Scientist: The target is the bacterial ribonuclease VapC, and the binder is a nanobody. Each chain is numbered sequentially.
Target sequence: MYLVDTNVISEARKGPRANVGVLDFLSEASPGDLYLSVQTIGELRRGVERIRNRGDAPQARLLEDWLDRVLTEYADRILDFDADCAQVWGKLMAPHPQHPIDKQIAAVALIHDLVVVTRNTSDFAGTGVALLDPFQ
Starting nanobody sequence: EVQLVESGGGLVQPGGSLRLSCAASGYAFDILTLGWYRQAPGKGREFVAAIDSSGNTEYADSVKGRFTISRDNSKNTVYLQMNSLRAEDTAVYYCAAFPPSHALGPYWGQGTQVTVSS

The predicted pose of the binder on its target:
Amino acid sequence: MYLVDTNVISEARKGPRANVGVLDFLSEASPGDLYLSVQTIGELRRGVERIRNRGDAPQARLLEDWLDRVLTEYADRILDFDADCAQVWGKLMAPHPQHPIDKQIAAVALIHDLVVVTRNTSDFAGTGVALLDPFQ
Amino acid sequence: EVQLVESGGGLVQPGGSLRLSCAASGYAFDILTLGWYRQAPGKGREFVAAIDSSGNTEYADSVKGRFTISRDNSKNTVYLQMNSLRAEDTAVYYCAAFPPSHALGPYWGQGTQVTVSS
């Protein structure tokens, strides 16, 4: 079972033009095995709002509509960051404070025994989380 | 889940034409993005053409002007009209279907062989 990171979901948005490794990963995984974290939802919303703040309202609307479809398709597989996740996150942050959001994602994955699917595997170094880079 | 069945492949001489079909079932066809990919022997799978639910099309540079993708929502079918065929178009052609966000899937057909030989 997989926790899909922001960079993989953003690549998938390209549809037919997306990286073939990402397409192969999404095709081979059962939809019920794919999860998102609330941190990933926040990062996707941040991307929408950055474009809106630059004054490109039409593009911001298109991405917002896309994000709404992602939320609908993943509605029962978006994992919260609860107290148990926060305890694990604190343990990960104590020796190494870098990449705090990535370590929150790692904490969610460790609690739920998930493989983090991401392009940026080095950002999760030292967390002990299982990783998959589908861009290969 | 989506089931995809390709047909229309075969042997054709250079400069000839073929029309590929892909029948889809198991999902609301009219909201899908449909695509064609191809894989030549010893090569990776490559994008050929796509058509979204609004009818907007995209093509790989190597086929633009020669190939036309279309869809018939009443028949749940996507087509690839291939004209002016060349030896380098020889490949197994795969149909693909993408759910609306593209964040799940795609679904693949089993492929149909196209061979362009004199």
Structures and outcomes here are computed, not measured, and real binding may differ. The first mutant changes four CDR3 residues: Phe98 to Ser, Pro100 to Leu, Ser101 to Tyr and Gly105 to Leu. How does it do?

Colleague: It ranks far lower than the start, which remains the running best. Phe98 sits against the target's Gly15, Pro16 and Leu23, while Ser101 hydrogen-bonds to Trp66 and Glu73. The model can't place the altered loop reliably, so the new contacts are unknown. Small, polar Ser probably fills the greasy spot poorly, but four mutations came together and none can be singled out.

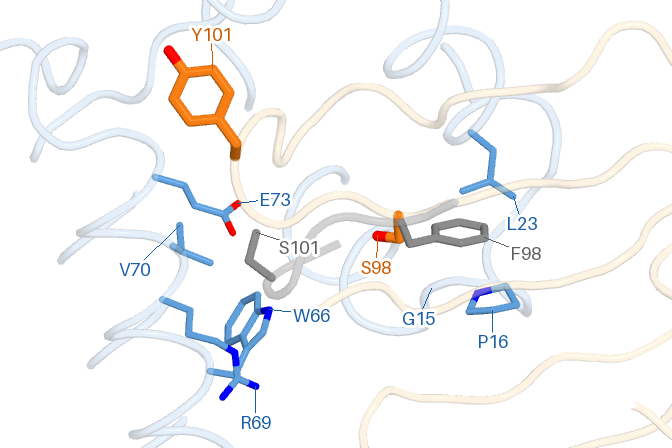
Phe98 to Ser and Ser101 to Tyr, old side chains gray and new ones orange, laid onto the earlier pose near target residues Gly15, Pro16, Leu23, Trp66 and Glu73 in blue. The close-ups each come from a single predicted structure, whose polar contacts are dashed; the text counts only contacts that most of the models share.

Scientist: What about Phe98 to Tyr with Pro100 to Thr, again in CDR3?

Colleague: This mutant is predicted to bind much worse, so the running best stands. Tyr98 still reaches the target's Gly15, Pro16 and Leu23, and Thr100 only grazes Glu73. Nearby, Ser101 loses its backbone hydrogen bond to Trp66 and its contacts with Arg69 and Val70. Those losses may contribute, but the contacts don't clearly explain so large a drop.

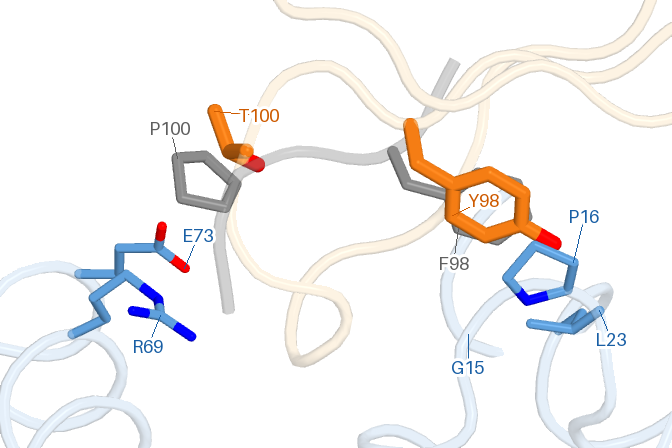
Phe98 to Tyr and Pro100 to Thr, near target residues Gly15, Pro16, Leu23, Arg69 and Glu73.

Scientist: And two positive charges, Phe98 to Lys and Ser101 to Arg?

Colleague: Predicted binding is sharply reduced, and the running best is kept. The loop again has no trustworthy placement. A charged Lys is likely a poor substitute for Phe beside the target's Pro16 and Leu23, though the Arg could be equally to blame.

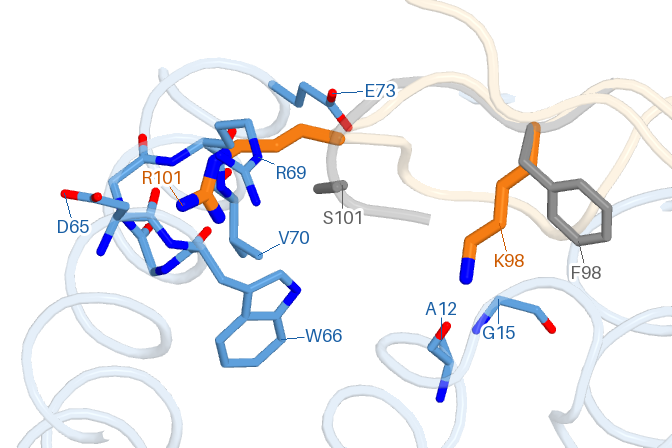
Phe98 to Lys and Ser101 to Arg, laid onto the earlier pose near target residues Gly15, Trp66, Arg69, Val70 and Glu73.

Scientist: Next, Phe98 stays, and the mutations are Pro100 to Asn, Ser101 to Ile, His102 to Leu and Pro106 to Tyr.

Colleague: The mutant is expected to lose a great deal of affinity; the running best doesn't change. His102's side chain hydrogen-bonds to the backbone of the target's Arg13 and Gly15, and Pro106 rests on Leu23 and Ser27. Leu and Ile can't make side-chain hydrogen bonds, which may hurt at 102 and 101. The new loop's position is uncertain, and the four effects can't be separated.

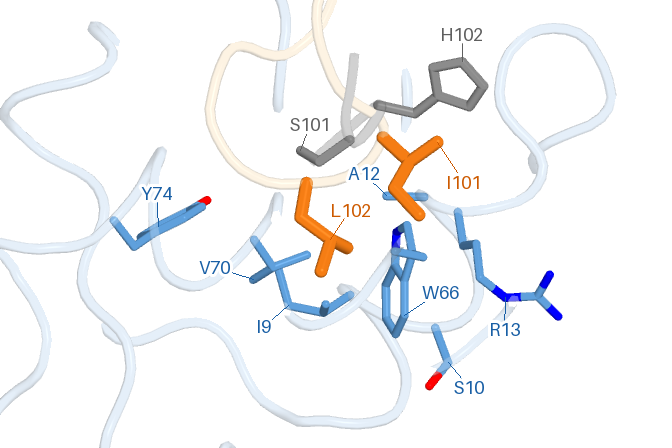
Ser101 to Ile and His102 to Leu, laid onto the earlier pose near target residues Arg13, Trp66, Val70 and Tyr74.

Scientist: How about Glu58 to Asp in CDR2 with Ala103 to Pro in CDR3?

Colleague: It ranks higher and becomes the running best. Asp58 keeps the salt bridge to the target's Arg17. Ala103's backbone hydrogen bond to Tyr74 disappears, but Pro103 now lies against Trp66, Arg69 and Val70 as the whole pose shifts. His102 turns to hydrogen-bond with Glu73. The added nonpolar contact at 103 may help. Ser101 loses the same contacts as in the Thr100 mutant, so that loss alone need not be ruinous.

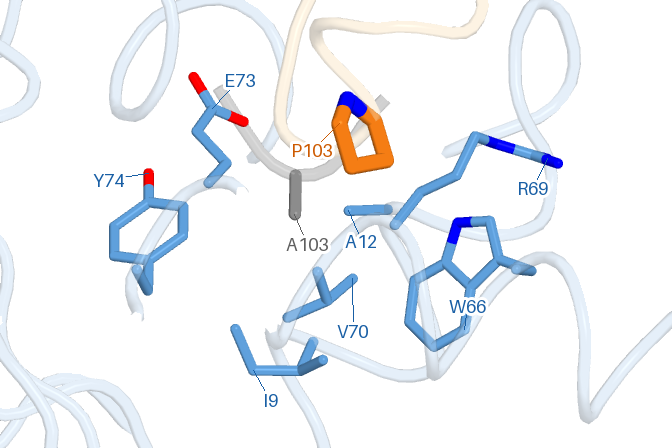
Ala103 to Pro, near target residues Trp66, Arg69, Val70, Glu73 and Tyr74.

Scientist: On that background, Phe98 to Tyr and Leu104 to Tyr?

Colleague: Predicted binding is reduced, and the running best holds. Leu104 had nestled among the target's Ile9, Leu26 and Tyr74; Tyr104 moves to Pro31 instead. Tyr98 loses Leu23, and His102 loses its hydrogen bond to Glu73. Tyr's polar hydroxyl may suit these greasy spots less well, but the two mutations remain entangled.

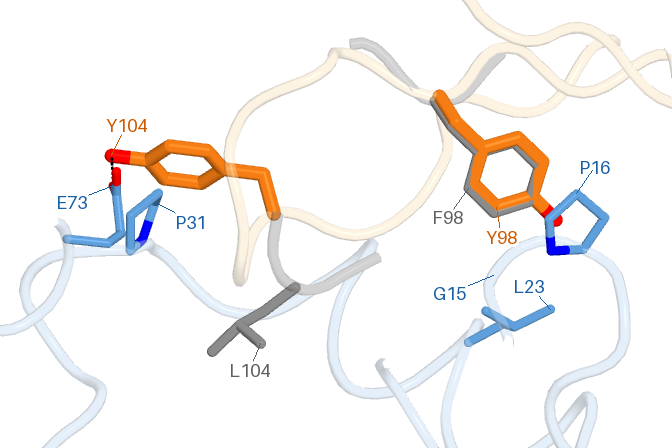
Phe98 to Tyr and Leu104 to Tyr, with the old binder laid onto the new pose, near target residues Gly15, Pro16, Leu23, Pro31 and Glu73.

Scientist: Then Pro103 to Ile with Leu104 to Val?

Colleague: Essentially no change in rank, so the running best is retained. Ile103 contacts the target's Val70, Glu73 and Tyr74, whereas the shorter Val104 only brushes Pro31. His102 lets go of Glu73. Ile's nonpolar contacts may compensate for what is lost elsewhere.

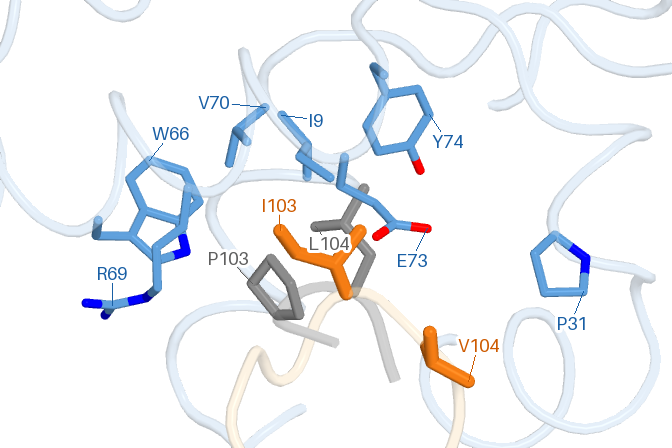
Pro103 to Ile and Leu104 to Val, near target residues Ile9, Pro31, Trp66, Val70 and Tyr74.

Scientist: Does a larger aromatic work at 98? The mutant has Phe98 to Trp and Ser101 to Arg.

Colleague: It is predicted to bind far worse, leaving the running best in place. Trp98 touches the same target residues as Phe did, Gly15, Pro16 and Leu23, and Arg101 grazes Glu73 as Ser did. His102 loses Glu73, but so it did in the neutral Ile103 mutant. Trp's extra bulk may fit badly, though the contacts don't show it.

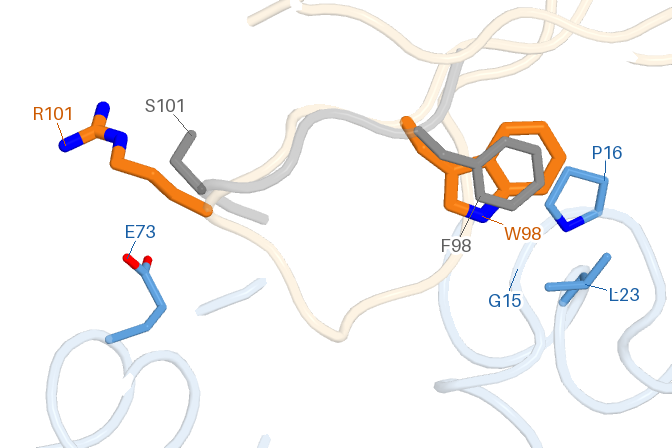
Phe98 to Trp and Ser101 to Arg, near target residues Gly15, Pro16, Leu23 and Glu73.

Scientist: Further along CDR3, what do Gly105 to Asp and Pro106 to Val do?

Colleague: Together they are predicted to stabilize the complex, giving a new running best. Val106 stays on the target's Leu23 and reaches Leu26, a good match for a nonpolar side chain. Trp108 gains contact with Leu23 and a hydrogen bond to Asp24. Asp105 sits near Glu73, where like charges should repel, so that contact doesn't explain the gain.

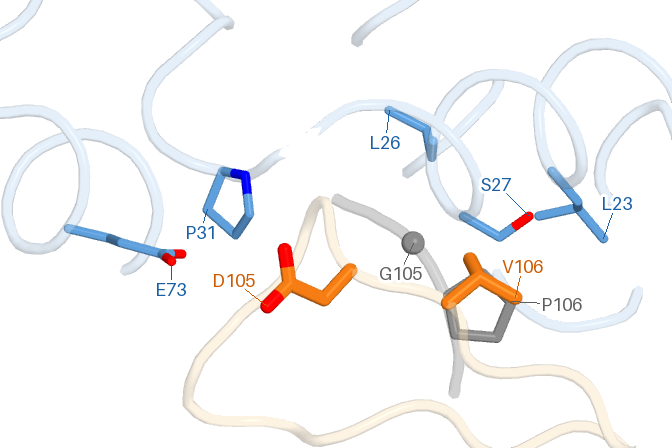
Gly105 to Asp and Pro106 to Val, near target residues Leu23, Leu26, Ser27, Pro31 and Glu73.

Scientist: Now four at once: Thr33 to Tyr in CDR1, plus His102 to Asn, Pro103 to Val and Val106 to Ile.

Colleague: The complex is predicted to be strongly destabilized, and the running best survives. Tyr33 still meets the target's Pro16, and Ile106 even adds Ser27. But Val103 keeps only Trp66, losing Arg69 and Val70, while Asn102 trades Glu73 for Tyr74. The thinner contact at 103 may matter; no single mutation can be blamed.

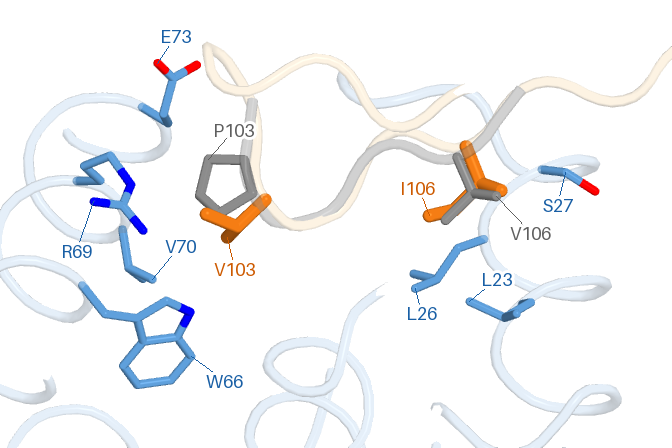
Pro103 to Val and Val106 to Ile, near target residues Leu23, Leu26, Ser27, Trp66, Arg69 and Val70.

Scientist: And Asp58 back to Glu, with Pro100 to Val?

Colleague: Predicted binding is unchanged, so the running best isn't replaced. Glu58 keeps the salt bridge with the target's Arg17, as expected from its matching charge, and Val100 keeps the backbone hydrogen bond to Arg69. Tyr59 loses its own backbone hydrogen bond to Arg17, at no evident cost.

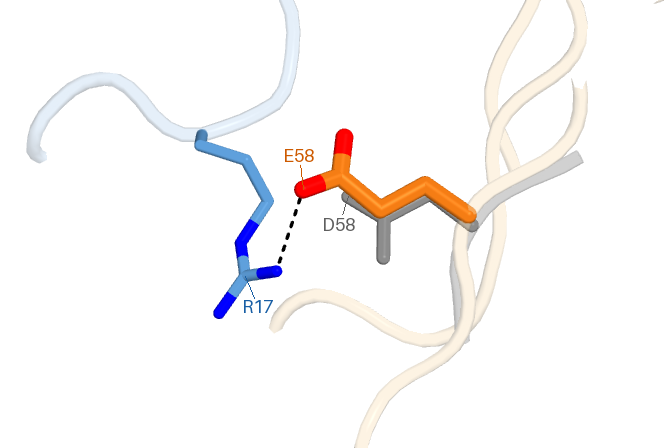
Asp58 to Glu, near target residue Arg17.

Scientist: Thr33 to Leu and Phe98 to Gln?

Colleague: That mutant ranks far lower; the running best stays. Leu33 still touches the target's Pro16, but Gln98 keeps only Gly15, giving up Pro16 and Leu23. A polar Gln probably suits that nonpolar patch badly, although Leu33 may contribute.

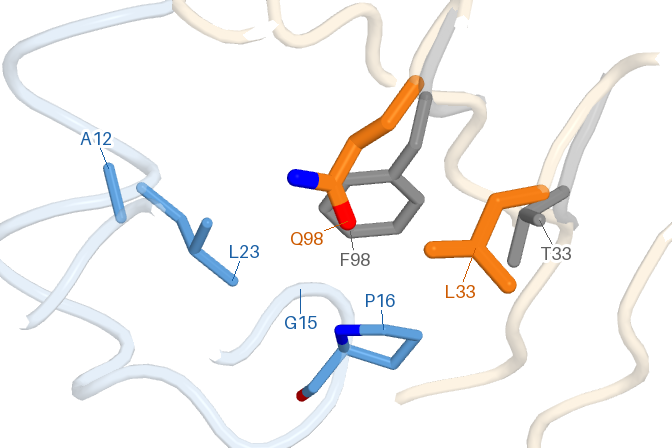
Thr33 to Leu and Phe98 to Gln, near target residues Ala12, Gly15, Pro16 and Leu23.

Scientist: What of Asp58 to His, Tyr59 to Phe, Asp105 to Asn and Val106 to Thr?

Colleague: A large loss of affinity is expected, and the running best remains. His58 hardly meets the target's Arg17 and no longer forms the salt bridge, Phe59 makes no steady contact, and Thr106 has only a light touch on Leu23 and Ser27. Losing the negative charge at 58 is a plausible cause, but four mutations share the result.

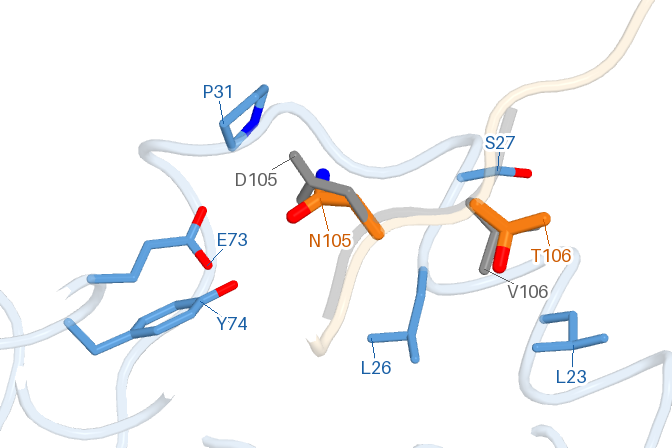
Asp105 to Asn and Val106 to Thr, near target residues Leu23, Leu26, Ser27, Pro31, Glu73 and Tyr74.

Scientist: Next come Asp58 to Glu, Pro100 to Val, His102 to Arg and Asp105 to Ser.

Colleague: It ranks level with the running best, which is kept. Glu58 touches the target's Arg17 but without the salt bridge this time. Arg102 stays beside Glu73, and Ser105 hydrogen-bonds to it. Replacing a like charge with that hydrogen bond may offset losses elsewhere.

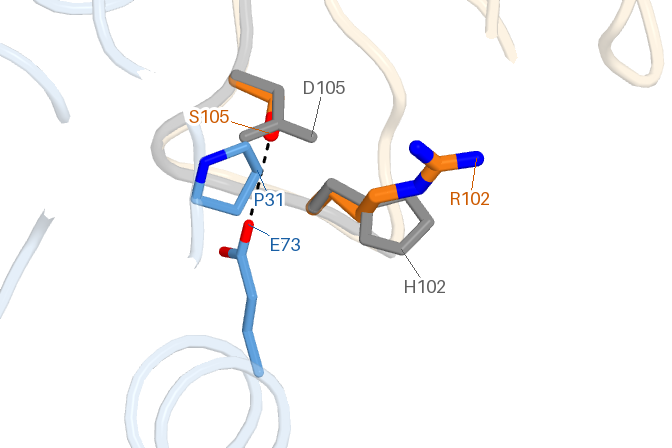
His102 to Arg and Asp105 to Ser, near target residues Pro31 and Glu73.

Scientist: And Ser101 to Arg with Val106 to Ser?

Colleague: No real difference is predicted, and the running best carries on. Arg101 grazes the target's Glu73, as Ser did. Ser106 only skims Leu23 and Ser27, and Trp108 loses its hydrogen bond to Asp24. Arg's charge opposite Glu73 may make up for some of this.

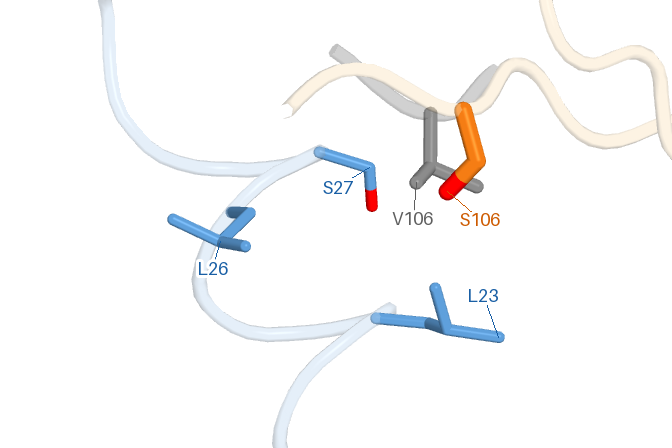
Val106 to Ser, near target residues Leu23, Leu26 and Ser27.

Scientist: Asp58 to Val and His102 to Phe?

Colleague: This one is predicted to bind worse, so the running best is untouched. Phe102 gains broad contact with the target's Trp66, Arg69, Val70 and Tyr74 but gives up the hydrogen bond to Glu73. Uncharged Val58 can't form a salt bridge with Arg17, a likely though unisolated cost. Thr33 and Tyr37 also lose Pro16.

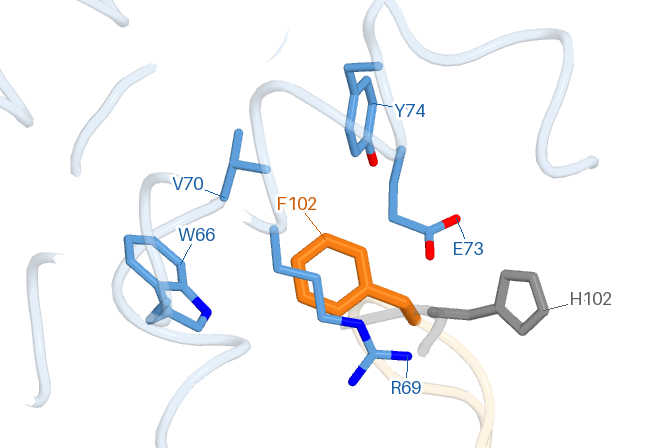
His102 to Phe, near target residues Trp66, Arg69, Val70, Glu73 and Tyr74.

Scientist: Then Leu32 to Ile in CDR1, Gly55 to Ser in CDR2, and Pro100 to Val with Ser101 to Glu in CDR3?

Colleague: Predicted binding is improved, and this mutant takes over as the running best. Residues 32 and 55 don't touch the target before or after. Val100 keeps its backbone hydrogen bond to the target's Arg69, and Glu101 now lightly meets Arg69 as well as Glu73. Opposite charge at Arg69 may help, but nothing isolates it.

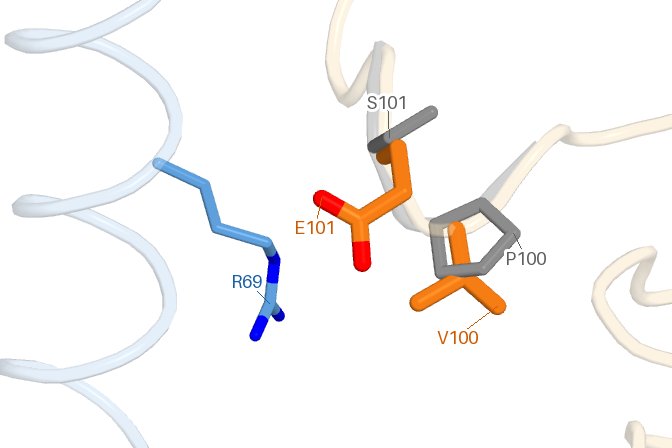
Pro100 to Val and Ser101 to Glu, near target residue Arg69.

Scientist: So which design is best overall?

Colleague: That last mutant, which ranks far above the start.
Best design sequence: EVQLVESGGGLVQPGGSLRLSCAASGYAFDIITLGWYRQAPGKGREFVAAIDSSSNTDYADSVKGRFTISRDNSKNTVYLQMNSLRAEDTAVYYCAAFPVEHPLDVYWGQGTQVTVSS

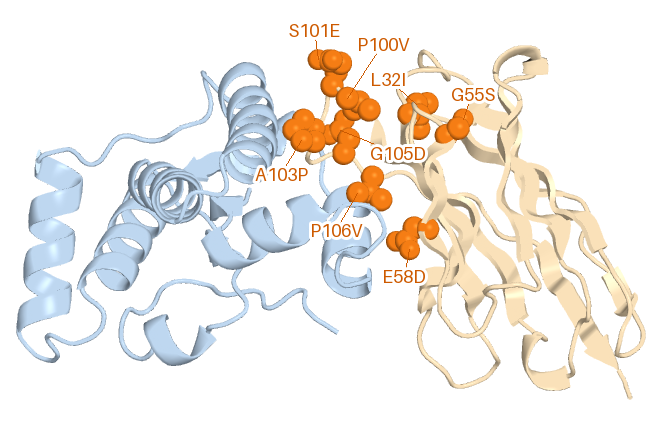
The whole complex, target pale blue and binder pale orange, with side chains that differ from the start shown as orange spheres.

Scientist: What does this target want from a binder?

Colleague: The predictions favor Phe at 98, against the target's Gly15, Pro16 and Leu23. Every mutant replacing it, with Ser, Tyr, Lys, Trp or Gln, ranks lower, though always alongside another mutation. At 58 they favor a negative charge facing Arg17: Asp and Glu both serve, while His and Val appear only in weaker-ranked mutants.

Scientist: And the rest of CDR3?

Colleague: Nonpolar side chains look suitable at 103 and 104, near Trp66, Val70 and Tyr74. Pro103 with Leu104 is in the best design, and Ile with Val ranks equally. Val suits 106, beside Leu23 and Leu26, though Ser is tolerated in one pairing. At 102, His can hydrogen-bond to Glu73, and Arg is tolerated too; Leu, Asn and Phe appear only in lower-ranked mutants. Positions 100, 101 and 105 look more flexible, but depend on their partners.

Scientist: What should be avoided?

Colleague: Chiefly, polar, charged or bulkier replacements for Phe98, and loss of the negative charge at 58. Changing Thr33, which touches Pro16, also looks risky, but Tyr and Leu were tried there only in company. Most of these lessons come from combined mutations, so single mutants would be the clearest test.